# Designing a minibinder for ribosomal protein uL23

The target is large ribosomal subunit protein uL23.

Target sequence: MEIIIKPVLTEKMTALTDKQRKVAFIVAKEANKIEIKKAVEAMYGVNVLAVNTQRYQGTAKSRYTKAGVISGRTNSFKKAIVTLAEGDSIDFFSNI

Starting minibinder: SEAEGRLFLFIADLQDVLMEAARRSGGSRAAIRRAYREKRRQAPAEFRREVRRDYRLFLRLFYAQQ

Co-folded model of the target and the binder:
Amino acid sequence: MEIIIKPVLTEKMTALTDKQRKVAFIVAKEANKIEIKKAVEAMYGVNVLAVNTQRYQGTAKSRYTKAGVISGRTNSFKKAIVTLAEGDSIDFFSNI
Amino acid sequence: SEAEGRLFLFIADLQDVLMEAARRSGGSRAAIRRAYREKRRQAPAEFRREVRRDYRLFLRLFYAQQ
Repeated sequence: MEIIIKPVLTEKMTALTDKQRKVAFIVAKEANKIEIKKAVEAMYGVNVLAVNTQRYQGTAKSRYTKAGVISGRTNSFKKAIVTLAEGDSIDFFSNI
Repeated sequence: SEAEGRLFLFIADLQDVLMEAARRSGGSRAAIRRAYREKRRQAPAEFRREVRRDYRLFLRLFYAQQ
């Protein structure tokens, strides 16, 4: 299972204080904090001090087709906020 | 909240669009700005300040790597 989907760069996470060192990720909905910590540390070679997660349920949406109504939710995901050890950083641009 | 989730996903998509513009153009600031302006046009009014802040953050971090 791919635990880390992608990092997200937000000004809010980096501008709250000079030294918060928080990085946001979209992660697999079923991933727990321990799995997320290990995955981030392995993927980026950093030390993770804390992981906070929040699940976003998204917006209910229905599509109307000739075969019937298709119901679901859009924009559902899990966000992880990871706090890095002092001196650690993540290279968001390695693939550019 | 639902609004926070929508904003977060919008910013995630902004980052993808900016990164792709940078990759395809070899880091052209004009290409990145053009992608930002197109994405900003799609933003709800309440997201526009955060979208601009995150665009500026992207520029700062991307060119700090140069």

All structures and binding effects described here are computed predictions, not measurements.

## The helix ends and the target's loops

Round 1 applies E2S+E4I+R60S, and contact with the target should weaken. Binder Glu2, near the start of helix 1, lies against target Thr59 and hydrogen-bonds to it, while the shorter serine makes no lasting contact. Binder position 4 only grazes the target, and position 60 stays clear of it. The lost hydrogen bond is a plausible cause, though the edits are not tested separately.

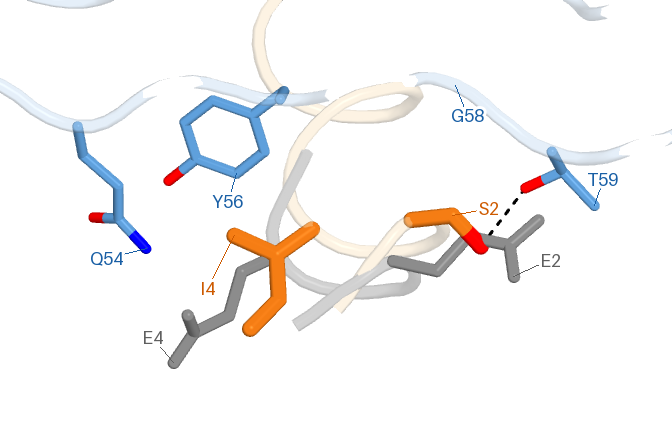
E2S and E4I near target Gln54, Tyr56, Gly58 and Thr59, with old side chains in gray, new ones in orange and target residues in blue. Here and below, any dashes link polar atoms that lie close in one sampled model; some don't hold up in repeat predictions, and the text doesn't count them.

Round 2 tries R23Y, with weakened binding as the predicted consequence. Binder Arg23 on helix 1 brushes target Asn95 and Ile96, and tyrosine loses even that. Arginine's flexible reach and positive charge may suit the end of the target chain better than a stiff ring.

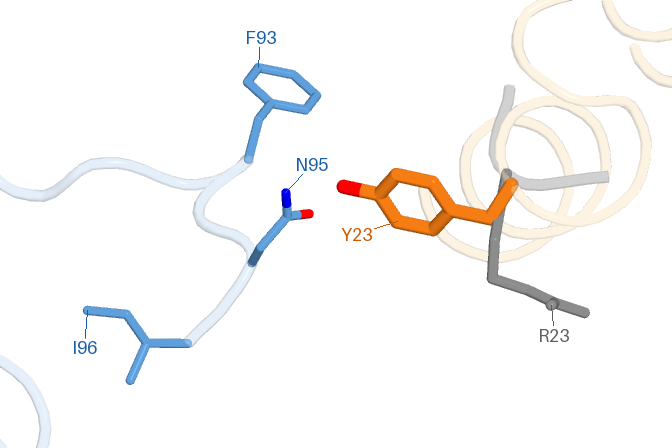
R23Y beside target Phe93, Asn95 and Ile96.

In round 3, it would seem that D54N leaves predicted affinity about where it was. Binder Asp54 on helix 3 rests on target Thr10 and hydrogen-bonds to the backbone of Glu11. Asparagine bonds to the backbone of target Leu9 instead, so one polar link apparently substitutes for another. The starting sequence remains the working design.

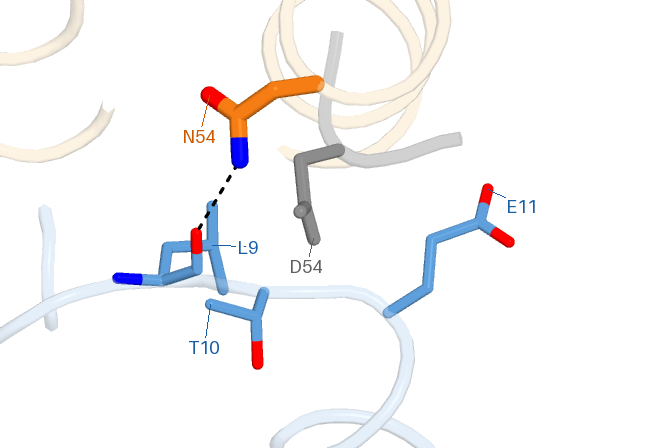
D54N beside target Leu9, Thr10 and Glu11.

## The strand face and the loop beside it

When E2M+F8L+R53Y is applied in round 4, contact with the target should weaken sharply. The model no longer places the binder with any certainty. Binder Phe8 on helix 1 normally nestles among target Val8, Thr10, Ala24, Ile26, Phe77 and Lys79, and leucine lacks its broad, flat ring. However, the same round replaces the binder residues that meet target Thr59 and Glu11, so the blame cannot be assigned.

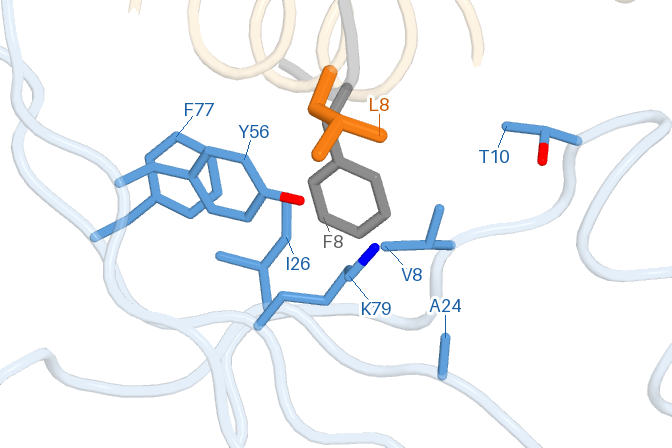
F8L among target Val8, Thr10, Ala24, Ile26, Tyr56, Phe77 and Lys79.

Round 5 makes F8T alone, and the expected consequence is weakened binding. Threonine keeps only target Val8 and Phe77 from the ring's partners. Binder Ala12 also leaves target Val8, and binder Leu57 leaves target Leu9. A small, partly polar side chain probably leaves this largely hydrophobic pocket underfilled.

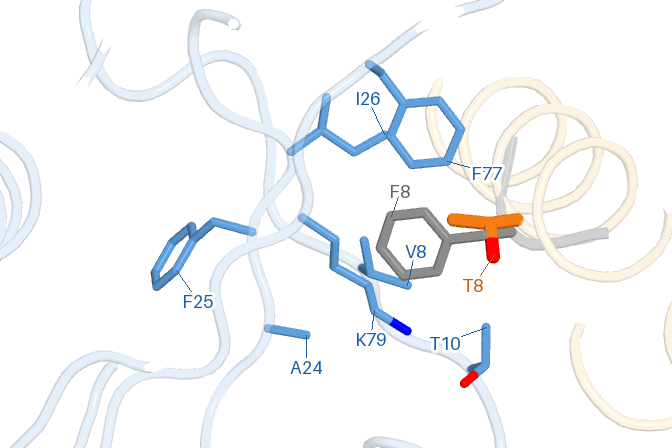
F8T among target Val8, Thr10, Ala24, Ile26, Phe77 and Lys79.

For round 6, it would seem that E4D+F8N+F62A leaves predicted affinity far lower. No reliable bound arrangement emerges. Binder Glu4 has little contact to lose, but the other edits remove aromatic rings from separate sites: binder Phe8 from the pocket, and binder Phe62 on helix 3 from target Phe93 and Ile96. Either loss could matter.

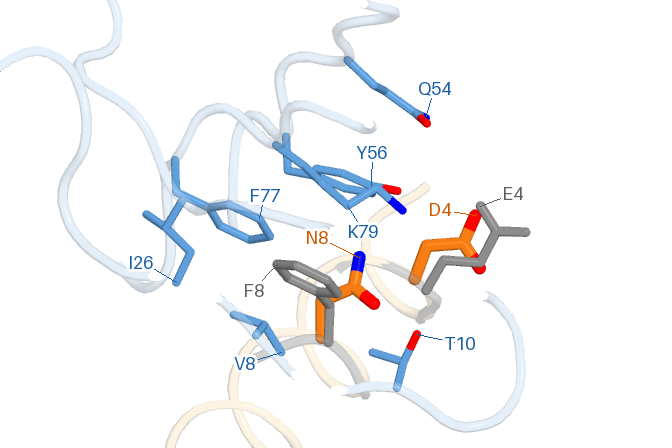
F8N and E4D, laid onto the earlier design's pose, near target Val8, Ile26, Gln54, Tyr56, Phe77 and Lys79.

When round 7 introduces E2I+G5S+L57V, contact with the target should weaken. Isoleucine at binder position 2 cannot keep the hydrogen bond to target Thr59, while Ser5, like glycine, only skims target Tyr56 and Phe77. On helix 3, Val57 keeps target Glu11 but trades Leu9 and Thr10 for Thr14. Binder Leu61 also reaches Thr14, and binder Ala12 loses target Val8. The missing bond and the shifted packing are both candidate causes.

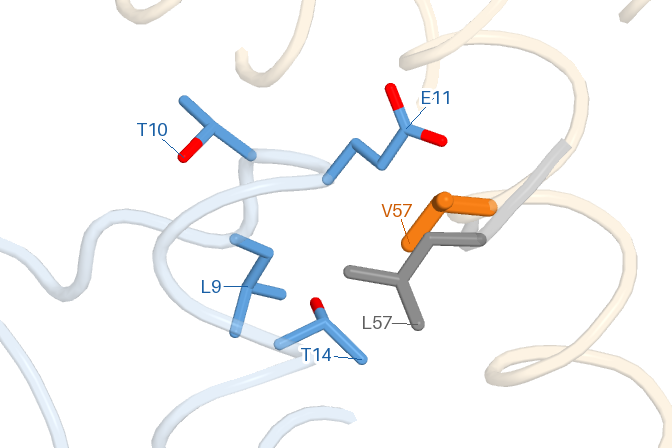
L57V beside target Leu9, Thr10, Glu11 and Thr14.

Round 8 tests L61F, whose predicted consequence is weakened binding. Binder Leu61 on helix 3 sits against target Leu9 and Phe93, and phenylalanine meets the same residues. The contacts do not explain the decline, though the ring may fit the space less comfortably.

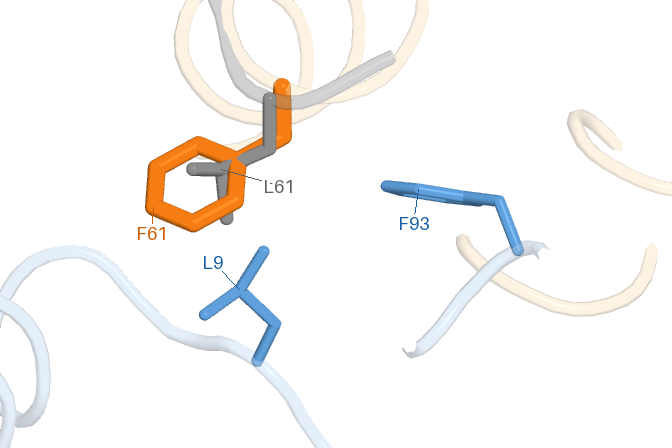
L61F against target Leu9 and Phe93.

In round 9, it would seem that F8Q leaves modelled affinity much lower. The binder has no dependable placement, and this time a single edit is responsible. Glutamine's flexible chain and polar amide are probably a poor substitute for a ring among target Val8, Ile26 and Phe77.

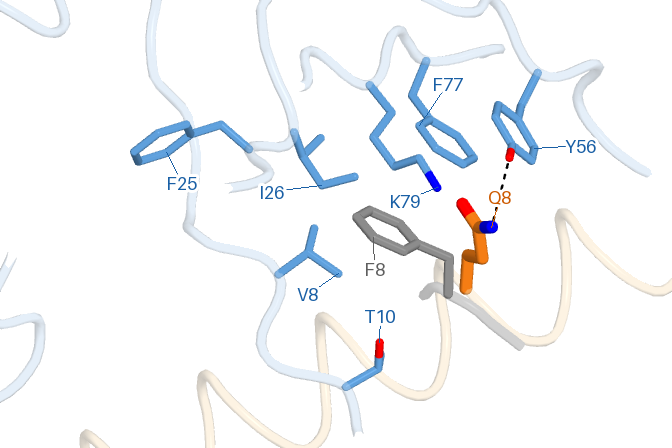
F8Q among target Val8, Thr10, Ile26, Tyr56, Phe77 and Lys79.

## The target's C-terminal patch and its surroundings

When M19D+D54N+F58W is applied in round 10, contact with the target should strengthen. This variant becomes the working design. On helix 3, binder Trp58 keeps phenylalanine's contact with target Phe93 and extends to target Leu9, while Asn54 only grazes Leu9. On helix 1, Asp19 retains target Ile96 but gives up methionine's contacts with Phe92 and Phe93, and binder Arg23 settles onto Ile96.

The larger ring bridging two hydrophobic residues is an attractive explanation, especially as D54N alone changes little. Still, neither F58W nor M19D is isolated, so the credit belongs to the combination.

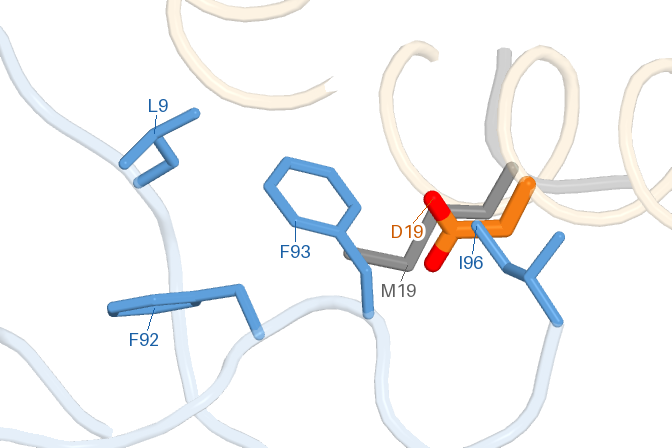
M19D beside target Leu9, Phe92, Phe93 and Ile96.

Round 11 makes F8Y in the new working design, and the computed consequence is weakened binding. Tyrosine keeps target Val8, Ile26, Phe77 and Lys79 but loses Thr10 and Ala24, and binder Ala12 slips off target Val8. An aromatic ring is evidently not enough, perhaps because the added hydroxyl is awkward to accommodate in the pocket.

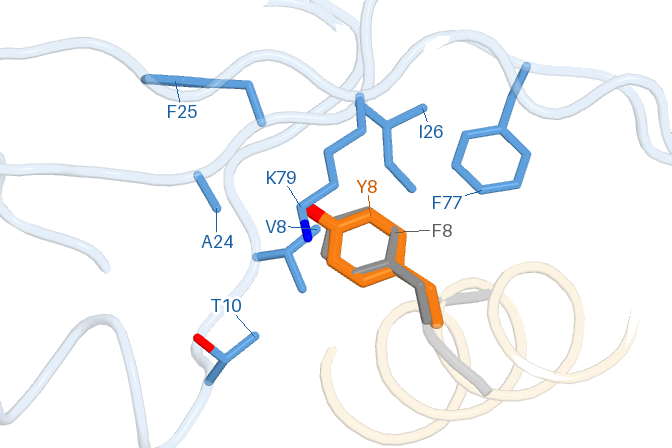
F8Y among target Val8, Thr10, Ala24, Ile26, Phe77 and Lys79.

With round 12, it would seem that L61I leaves predicted affinity lower. Isoleucine still meets target Leu9 and Phe93, although binder Arg23 loses target Ile96. Since phenylalanine also keeps these partners and fares worse, the site may depend on leucine's particular shape.

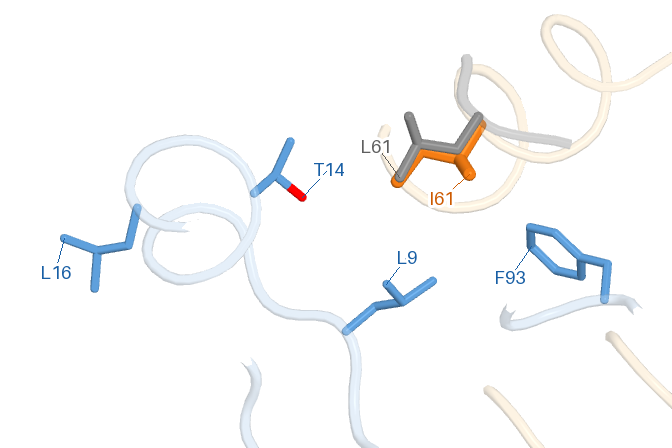
L61I near target Leu9, Thr14, Leu16 and Phe93.

When round 13 applies R53L, contact with the target should weaken greatly. Binder Arg53 on helix 3 lies against target Glu11, whereas leucine meets target Leu9 and the binder docks differently. A long, positive side chain beside the acidic Glu11 may help set the orientation, although no salt bridge is seen between them.

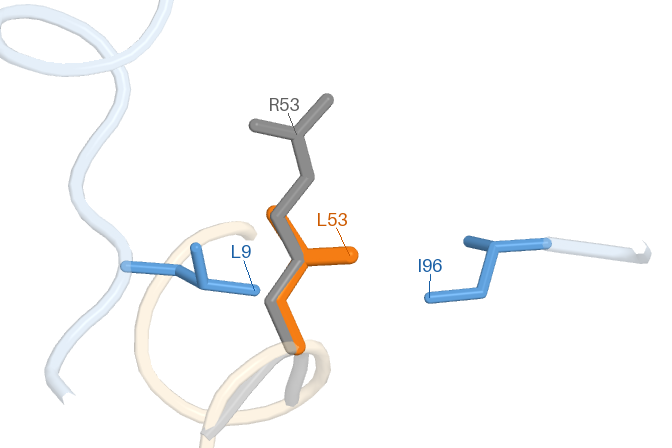
R53L with target Leu9 and Ile96, the old binder laid onto the new pose.

Round 14 brings A22P, and the predicted consequence is severely weakened binding. Alanine and proline at binder position 22 both touch target Ile96, so the contacts offer no explanation. Proline lacks the backbone amide hydrogen that a helix relies on, and it probably strains this part of helix 1.

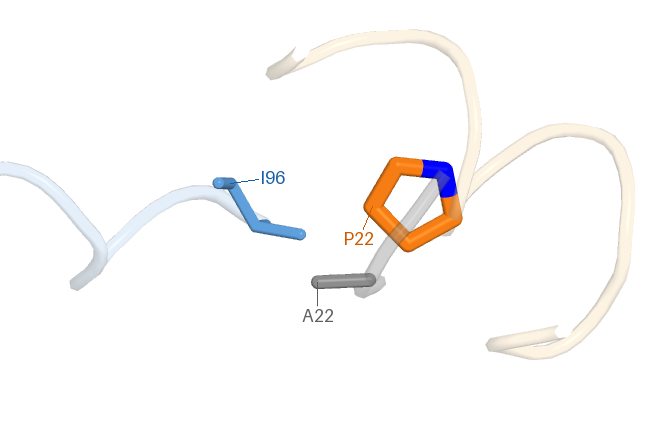
A22P beside target Ile96.

## Along the target's Lys6 to Leu16 stretch and the adjoining sites

In round 15, it would seem that S1Y+N54T+R60Y leaves computed affinity far lower. Binder Tyr1 merely brushes target Tyr56. Thr54 hydrogen-bonds to the backbone of target Leu9, and Tyr60 rests on target Leu16 where arginine only skimmed Thr14. Binder Ile11 gains target Val8, and binder Gln15 bonds to the backbone of target Pro7.

Meanwhile, binder Leu57 moves from target Thr10 and Glu11 to Met13, and binder Arg23 leaves target Ile96. No single edit can be blamed, but new contacts need not help when they come with the loss of established ones.

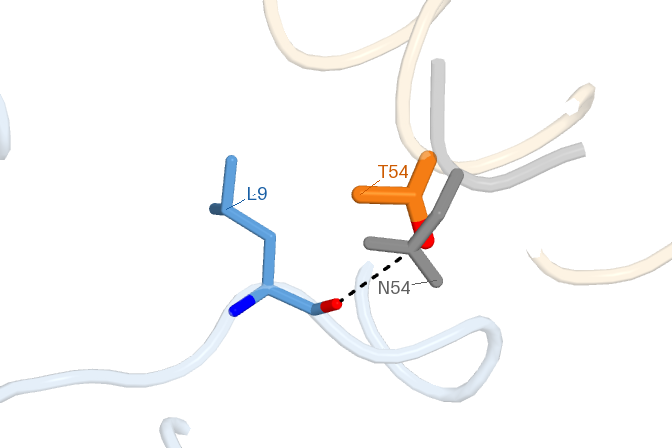
N54T beside target Leu9.

When F8Y+I11V+D19P is applied in round 16, contact with the target should weaken markedly. Binder Tyr8 again misses target Thr10 and Ala24, Val11 stays as marginal as isoleucine, and Pro19 keeps target Ile96. Binder Asp16 gains packing on target Lys6 and Trp58 on target Ile96, while binder Ala12 and Ala22 lose their packing. The drop exceeds that of F8Y alone. Another proline in helix 1 is the likelier reason, though I11V is not excluded.

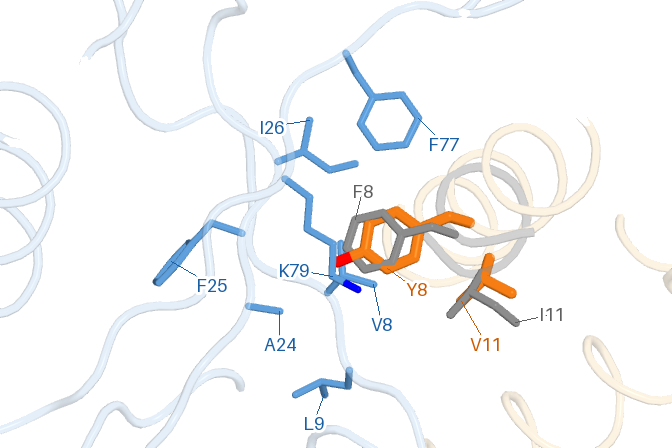
F8Y and I11V near target Val8, Leu9, Ala24, Ile26, Phe77 and Lys79.

Round 17 tries F8M, with much weaker binding as the expected consequence. The model cannot settle on a bound position. Methionine is hydrophobic and fairly large, yet it fares worse than tyrosine, which suggests that the pocket responds to shape as well as greasiness. Why the small threonine preserves a bound pose in round 5 when methionine does not is unclear.

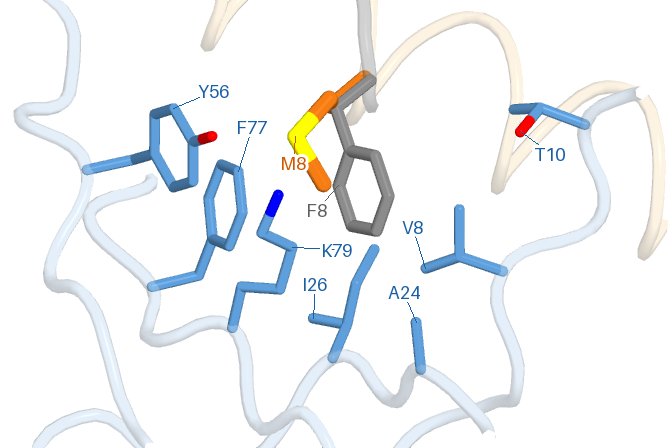
F8M among target Val8, Thr10, Ala24, Ile26, Tyr56, Phe77 and Lys79.

For round 18, it would seem that R6A+L9E+Q15M leaves predicted affinity far lower. The binder takes up a different pose. Binder Ala6 loses arginine's light touch on target Thr59 and Asn75. Binder Leu9, which lies on target Asn75 and Phe77, becomes a glutamate against Tyr56 and Phe77. Binder Met15 meets target Lys6, giving up glutamine's packing on target Val8 and Leu9 and its hydrogen bond to the Leu9 backbone. Both the charge against aromatic rings and the lost bond could contribute.

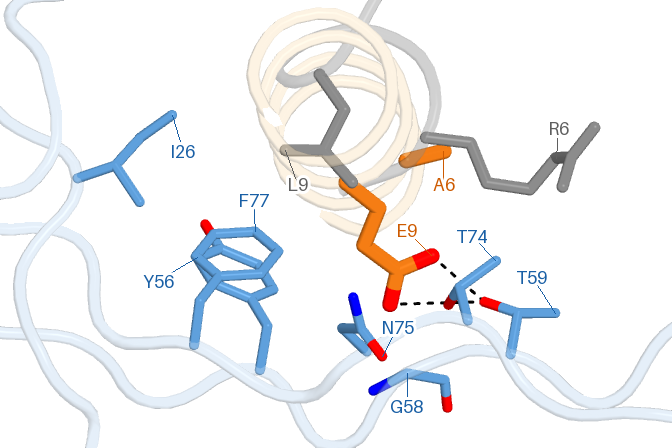
L9E and R6A near target Tyr56, Thr59, Asn75 and Phe77.

When round 19 applies D19F, contact with the target should strengthen. The edit is carried forward. Binder Asp19 reaches only target Ile96, whereas phenylalanine also meets Phe92 and Phe93, recovering the partners of the original methionine. A nonpolar ring likely suits this hydrophobic cluster better than a carboxylate does.

Binder Arg60 also gains a salt bridge with target Glu11. Binder Ala12 loses both its backbone hydrogen bond to target Lys6 and its packing on Val8, and binder Arg23 leaves target Ile96, so those contacts appear dispensable here.

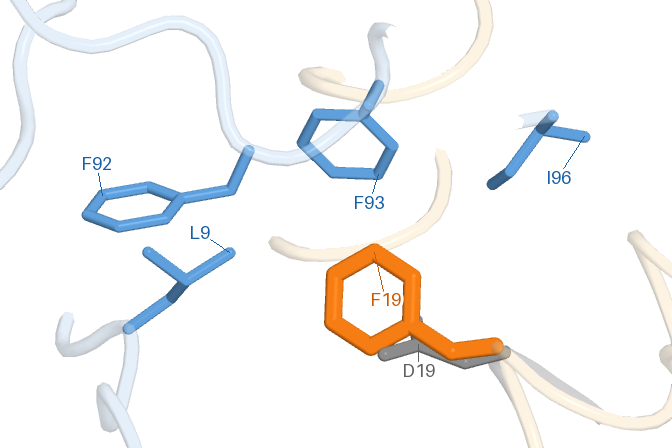
D19F beside target Leu9, Phe92, Phe93 and Ile96.

## The resulting interface

The best design overall carries M19F+D54N+F58W relative to the start. Its predicted binding is far better, and its interface is modelled with confidence.

Final minibinder: SEAEGRLFLFIADLQDVLFEAARRSGGSRAAIRRAYREKRRQAPAEFRREVRRNYRLWLRLFYAQQ

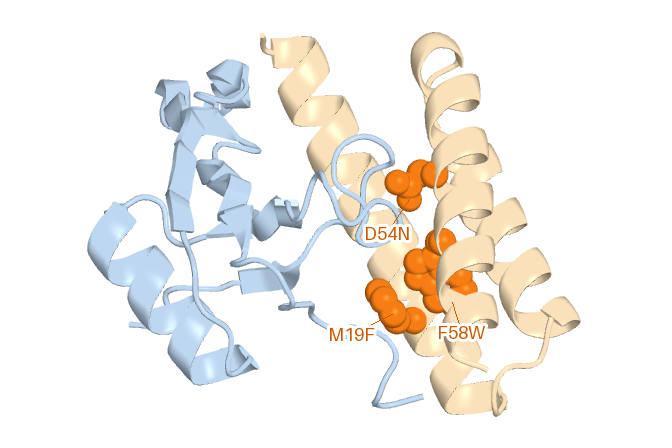
The whole final complex, with the target in pale blue, the binder in pale orange and side chains that differ from the start as orange spheres.

## What uL23 wants from a binder

The predictions favor two hydrophobic anchors. One is phenylalanine at binder position 8, against target Val8, Ile26, Phe77 and Lys79, with binder Leu9 alongside on Phe77. Threonine, glutamine, methionine and even tyrosine each do worse at position 8.

The other covers target Phe92, Phe93 and Ile96, using binder Phe19, Ala22, Trp58, Leu61, Phe62 and Gln65. Phenylalanine is favored over aspartate at position 19, and leucine over isoleucine or phenylalanine at 61. Trp58 is supported only as part of a combination.

Around these anchors, the modelled interface uses polar side chains with specific partners. Binder Gln15 and Asn54 hydrogen-bond to the backbone of target Leu9, with aspartate doing about as well at 54. Binder Glu2 bonds to target Thr59, while binder Asp16 and Arg60 form salt bridges with target Lys6 and Glu11. Most of these are not tested singly.

The predictions argue against replacing binder Phe8, putting proline into helix 1, or exchanging binder Arg23 for tyrosine or Arg53 for leucine. They favor enlarging a side chain where it can reach more of the target's hydrophobic surface, provided both anchors stay seated.